# Binding a DSBA-like thioredoxin domain beside its cysteine pair

A tryptophan set between two cysteines marks this site on a DSBA-like thioredoxin domain-containing protein from Pseudomonadota. The run began with a 72-residue minibinder and made each variant from the current lead. All structures and binding effects here came from computation, not experiment.

Target: MKLHYFYDPLCGWCYAAAPLANAAAEMLPLQLHGGGLMSGRVIDAQFRDYVLPHDARIARLSKQIFGDAYKDGLLKQVGTVLDSAPPITAVLTAEQLDGRGLAMLAQLQKAHYVDGKKVSQRAVLFSLAAQAGYDVERFNAVFDTLAGSGCDKHIAQSRRLMAQYQASGFPTFLLEKNGRFRQLDHHAFYGNPDAWRDALRQWL

Starting binder: MLRGLVKEGYTLEEARYGKDDNEPTSAAFRDPDGNSVFLMFWFNDPDPDPIDEKLYKFVRDQFRAELRRRKR

Predicted starting complex, target first:
């Protein structure tokens, strides 16, 4: 029995779901599937005007914090490129090294949505790895084996599984039990991880 | 190629796609009053605007139809 979590490090609704993903990981194995939401997405006024109202809804529903360094810093740095593959590669790297991919994801989400850091940049990712206690040379070596085609293959597999089970967006929770797959409806549980735990106990 | 199509009085001005993805990533429309409307795909919004949902489906359907037409 395991829970498949389809996510993207740069998806605001995945940031909303972070407490739910963390709670689920305490109860059963959680397998991470990076979705590749952003590919060469340039921050501009159109992007900023789209995400800020959604981020406000996310904050209200999930109680997640969006920092001024993100709202007034990063989102105003026109020309900044958002790319999901580098932070997904960092998640895969942490998972391969010591099974802490979900912790790396949480750190990346904080770095992006609270601290306004450019998590698509390798230098930022290696700094975050050092802060998490990884040996940076070892982290970088594993990262390099996974970057590019390795990450692209992972993303493609995530998208194939989503299509197979008719999951059309991020986040998605897909419960695998006794060879059967069931999408779990997490939407009512934003901001309420205790109710989410109770629901999971009933569905498992 | 999908520019100029109309749904619910909204005119599609642009749809963007992932590099190796056969699905759209964003779309821009002009509403009936001439205002810009921008949508990003792949978010599971818990309370989506009903018109946005119609526009999402419209773009996906038109894109898939276009891909089928390109196969000979």
């Amino acid at each position: 029995m395991k829970l498949h979590y389809f996510y993207d490090p740069l998806c605001g609704w995945c940031y909303a779901a972070a407490p739910l993903a963390n709670a689920a990981a305490e109860m059963l194995p959680l397998q991470l599937h990076g979705g590749g939401l952003m590919s060469g997405r340039v921050i501009d006024a159109q992007f900023r005007d789209y995400v800020l109202p959604h981020d406000a809804r996310i904050a209200r529903l999930s109680k997640q914090i969006f920092g001024d360094a993100y709202k007034d810093g990063l989102l105003k740095q026109v020309g900044t490129v958002l790319d999901s593959a580098p932070p997904i590669t960092a998640v895969l790297t942490a998972e391969q090294l010591d099974g802490r991919g979900l912790a790396m994801l949480a750190q990346l989400q904080k770095a992006h949505y609270v601290d306004g850091k450019k998590v698509s940049q390798r230098a930022v990712l290696f700094s975050l790895a050092a802060q998490a206690g990884y040996d940076v040379e070892r982290f970088n070596a594993v990262f390099d084996t996974l970057a590019g085609s390795g990450c692209d293959k992972h993303i493609a597999q995530s998208r194939r599984l989503m299509a197979q089970y008719q999951a059309s967006g991020f986040p998605t929770f897909l419960l695998e039990k006794n060879g059967r797959f069931r999408q779990l409806d997490h939407h009512a549980f934003y901001g309420n991880p205790d109710a989410w735990r109770d629901a999971l106990r009933q569905w498992l | 190629m999908l520019r100029g199509l109309v749904k619910e009085g909204y005119t599609l001005e642009e749809a963007r796609y992932g590099k190796d993805d056969n699905e759209p990533t964003s779309a821009a429309f002009r509403d009936p009053d001439g205002n810009s409307v921008f949508l990003m795909f792949w978010f599971n919004d818990p309370d989506p605007d009903p018109i946005d949902e119609k526009l999402y489906k419209f773009v996906r359907d038109q894109f898939r139809a276009e891909l089928r037409r390109r196969k000979r």

That tryptophan, W13, met binder F43, D45 and P46. In the same binder loop, W42 and N44 made backbone hydrogen bonds with target F170. On a binder strand, F38 lay against target Q46 and Y50, and M40 against target M38, F47 and Y50.

## The central loop

The model predicted that F43M+N44T+D45L would greatly weaken the interface. Binder M43 left target C11, W13 and L37 for Y50. T44 kept the backbone pairing with F170 but lost the hydrogen bonds to G169 and T172. L45 gave up the salt bridge to target R57, which binder D47 took over. Any of these could have contributed.

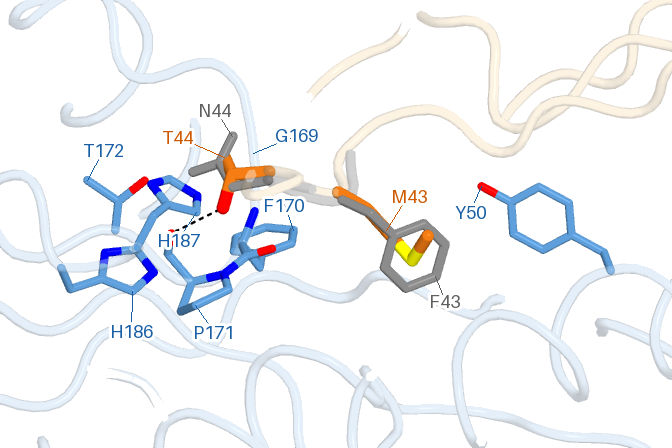
N44T and F43M near target Y50 and G169 to T172, with old side chains gray, new ones orange and target residues blue. Throughout, dashed lines are the polar contacts of just the one model drawn; only those that persist from model to model count as bonds in the text.

W42Q, applied to the starting design, yielded a tighter predicted binder and became the current lead. The tryptophan had rested on target R159, M162, S168 and F170. Glutamine kept the backbone bond to F170, leaned on L37 and hydrogen-bonded to R159, suggesting that this arginine is better met by a polar partner. Binder K19 also gained a salt bridge to target D152, while binder D21 lost its own to R159.

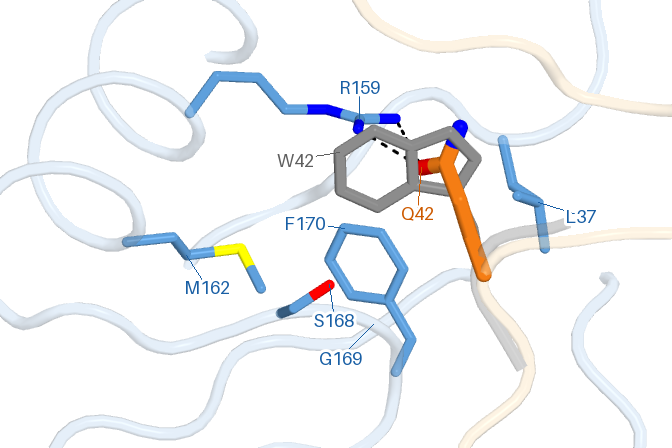
W42Q with target L37, R159, M162 and F170.

F38S+F41L+N44L was computed to be highly unfavorable for binding. No reliable docked arrangement emerged, so only the old contacts offer clues. Serine removed the ring that had covered target Q46 and Y50, and leucine lacks the amide with which binder N44 could bond to the loop around target G169. Binder F41 had only grazed target L37.

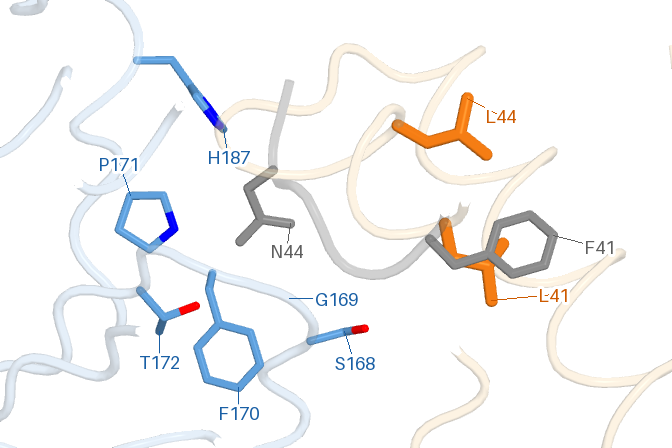
N44L and F41L, laid onto the earlier design's pose, with target S168 to T172 and H187.

In the model, L39I+Q42W+F43M weakened the interface. Binder position 39 stayed at the edge of target Y50, and M43 held L37 but not C11. The returning tryptophan gave up the hydrogen bond to target R159. That fitted the earlier preference for glutamine, though the three swaps were not separated here.

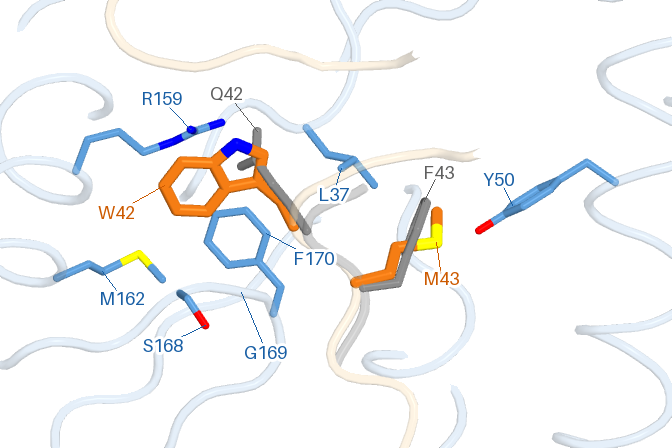
Q42W and F43M with target L37, Y50, R159 and F170.

P46L yielded a far looser predicted binder. The proline had nestled against target W13, H187 and Y190, whereas the leucine variant could not be placed with confidence. Proline restrains a backbone and offers a compact face to aromatic rings, and either property may have been needed.

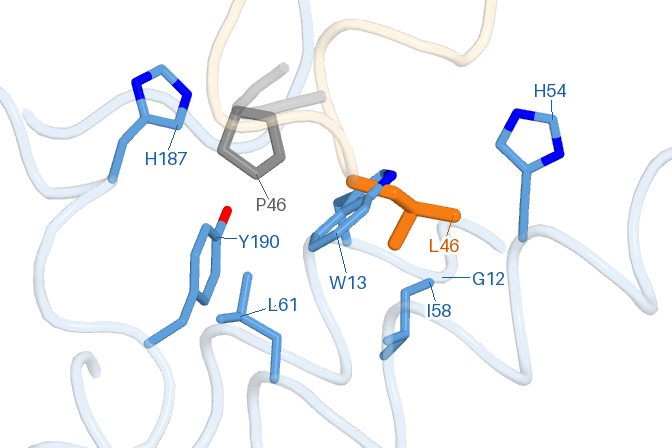
P46L, laid onto the earlier design's pose, with target W13, H187 and Y190.

K19F+F43M+P46H was also predicted to be strongly unfavorable. Binder F19 traded the salt bridge with target D152 for packing on D152, I155 and A156, while M43 kept C11 and L37. H46 merely brushed W13, the binder shifted, and its D45 lost target R57. Losing the proline was again a plausible cause, though not an isolated one.

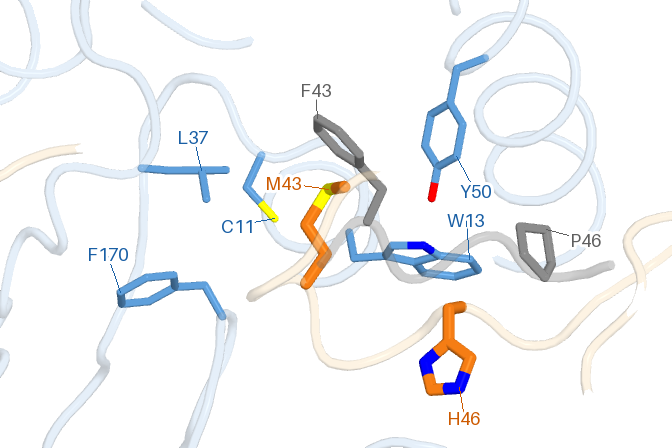
P46H and F43M with target C11, W13 and L37, the old binder laid onto the new pose.

## The strands facing target R41 and Y50

According to the model, M40F weakened the interface severely. The ring kept methionine's partners, target M38, F47 and Y50, and added R41, but binder F38 lost its hold on Y50. A rigid ring may fit this patch less well than a flexible chain, despite touching more of it.

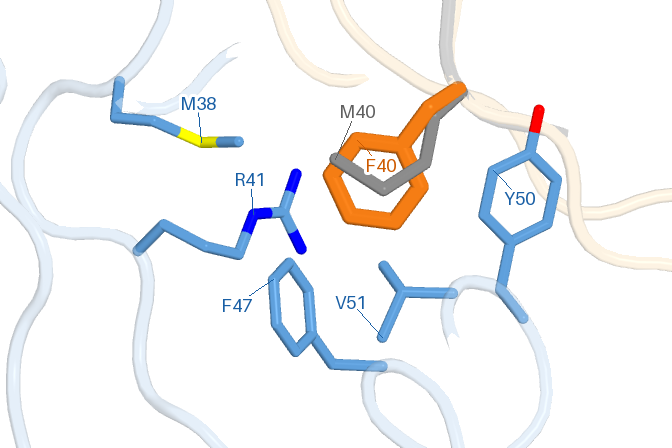
M40F with target M38, R41, F47 and Y50.

E14K+M40F+F43M gave a binder expected to be looser than the current lead. Binder position 14 had no lasting contact either way, and M43 retained target C11 and L37. This time F40 lay on target L37, M38 and Y50, without F47, and binder N44 lost a backbone bond to target H187. The contacts did not explain why the penalty was smaller than for M40F alone.

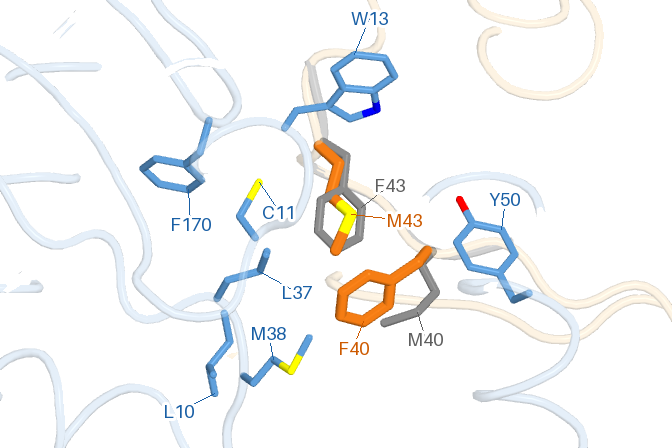
M40F and F43M with target C11, L37, M38 and Y50.

S26N came out as unfavorable for predicted binding. The serine had hydrogen-bonded to target R41, which the longer asparagine scarcely reached. Binder R16 also lost its contacts with target S39, G40 and R41, although binder F38 picked up R41. The short hydroxyl side chain probably had the better geometry for this arginine.

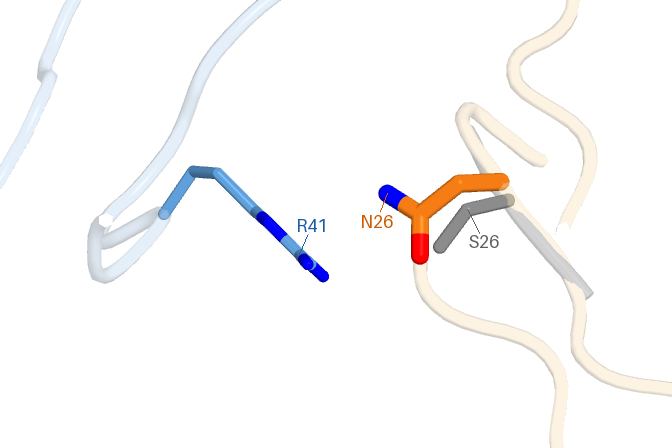
S26N with target R41.

The model had F38W+M40W+Q42W weakening the interface drastically. It found no dependable placement for the binder. Added bulk may have crowded the surface around target Y50, and the glutamine that bonded to target R159 was gone, but no single tryptophan could be blamed.

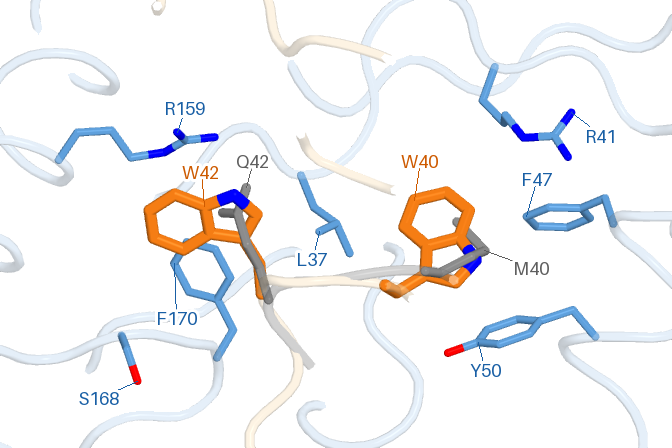
M40W and Q42W with target F47, Y50, R159 and F170.

## The rim and the hydrophobic center

G18S+S36K+Y56L yielded a tighter predicted binder and became the current lead, with Q42 retained. None of the new residues touched the target consistently, and the old Y56 had only skimmed target S168. Elsewhere, binder Q42 gained packing on target F170 and binder D47 a backbone bond to R57, while binder R16 and K19 lost contacts. The benefit was presumably indirect and could not be assigned to one swap.

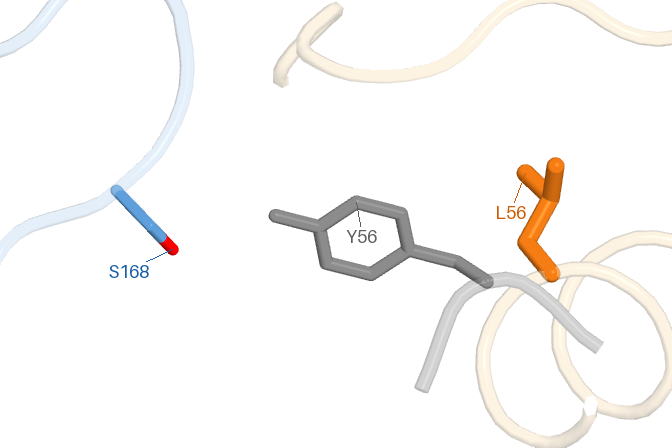
Y56L with target S168.

T25L was computed to be very unfavorable for binding. The threonine had lightly touched target R41, whereas leucine made no stable contact, and binder M40 also lost R41. These small changes did not account for so large a drop. Threonine's β-branching may have helped support the strand.

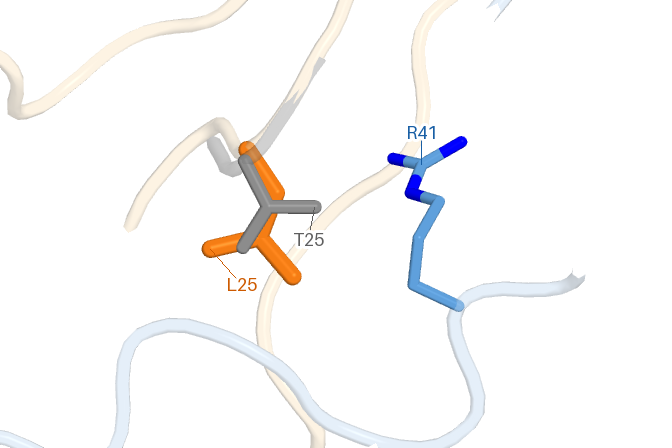
T25L with target R41.

The prediction for A28L+M40L+R60K was a weaker interface. Binder position 28 remained marginal to target Q46, and position 60 stayed clear of the target. L40 held target F47 and Y50 but lost M38 and R41, suggesting that the shorter, branched chain lacked methionine's reach.

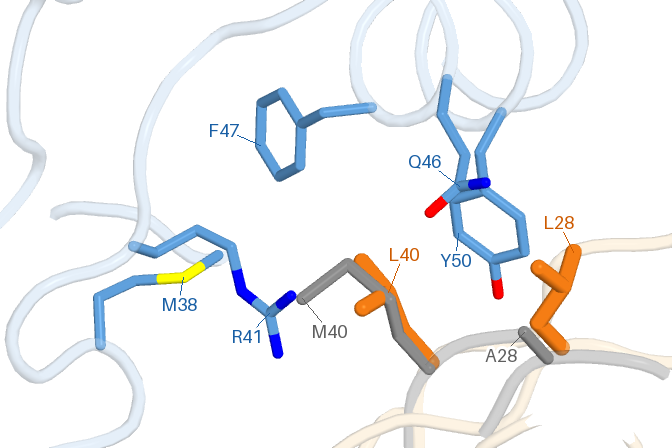
M40L and A28L with target M38, R41, Q46, F47 and Y50.

F43M alone yielded a predicted binder about equal to the current lead, which stayed in place. Phenylalanine's packing on target C11 and L37 gave way to glancing contacts with L37, M38, Y50 and F170. This tolerance suggested that the earlier combinations containing F43M suffered mainly from their other swaps, although the background had since changed.

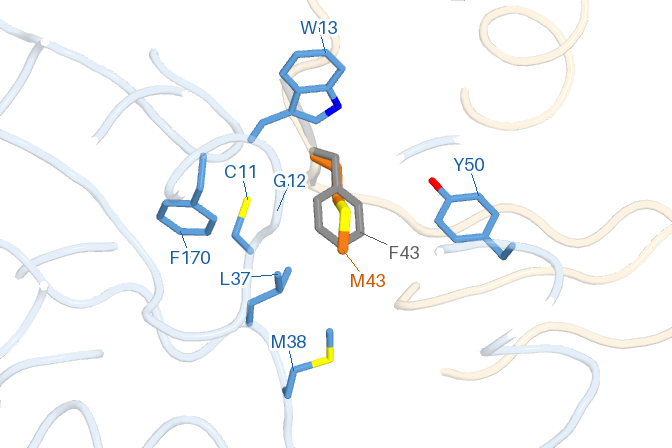
F43M with target C11, L37, M38, Y50 and F170.

D20Y was roughly neutral for predicted binding and was not kept. The aspartate had made no lasting contact, while tyrosine hydrogen-bonded to target D152 and lay against D152, I155 and R159. Binder R16 regained target S39 and R41, but binder D47 lost its bond to R57. More contact at the rim brought no clear net gain.

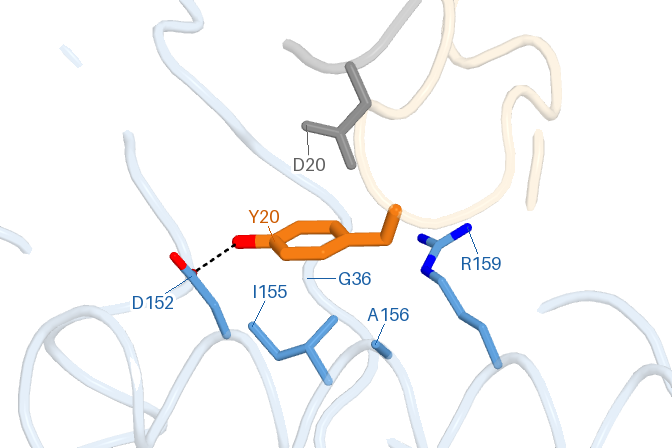
D20Y with target D152, I155 and R159, the old binder laid onto the new pose.

The model indicated that N35K+L39V+M40L weakened the interface. Binder position 35 stayed off the target, and V39 only skirted target Y50, as leucine had. L40 again lost target M38 and R41, despite adding a backbone bond to Y50, and binder D47 lost R57. The repeated pattern pointed to M40L, though it was never tried alone.

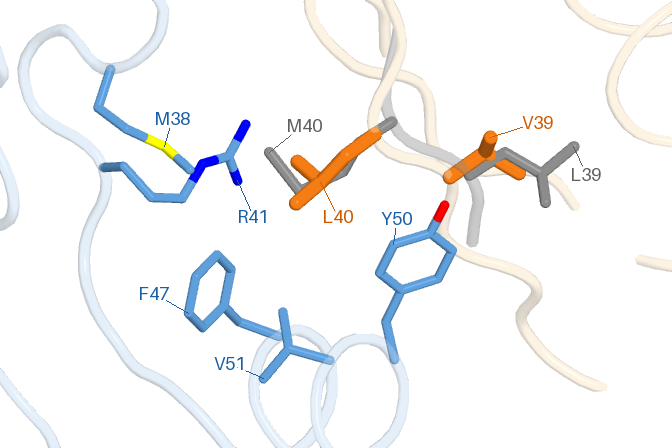
M40L and L39V with target M38, R41, F47 and Y50.

## What the target wants

The best design carried G18S+S36K+W42Q+Y56L, and its confidently modelled interface was predicted to bind better than the start.

Final binder: MLRGLVKEGYTLEEARYSKDDNEPTSAAFRDPDGNKVFLMFQFNDPDPDPIDEKLLKFVRDQFRAELRRRKR

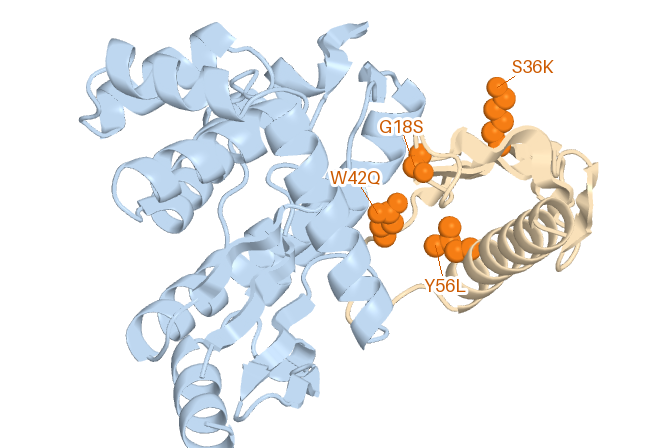
The final complex, target pale blue and binder pale orange, with side chains that differ from the start as orange spheres.

The predictions favor a binder loop that pairs its backbone with target F170. They favor glutamine over tryptophan at binder position 42, facing target R159, and proline at 46 against target W13, H187 and Y190. Binder N44, bonded to target S168, G169, P171 and T172, and D45, paired with target R57, look worth keeping, though both were changed only in combinations. Position 43 accepts either phenylalanine or methionine.

On the strands, the predictions favor flexible methionine at binder position 40, across target M38, R41, F47 and Y50, and the small hydroxyl residues T25 and S26 near target R41. Binder F38 covers target Q46 and Y50, although its importance was never isolated. The changes to avoid are rings or a shorter branched chain at 40, larger side chains at 25 or 26, and loss of the proline at 46.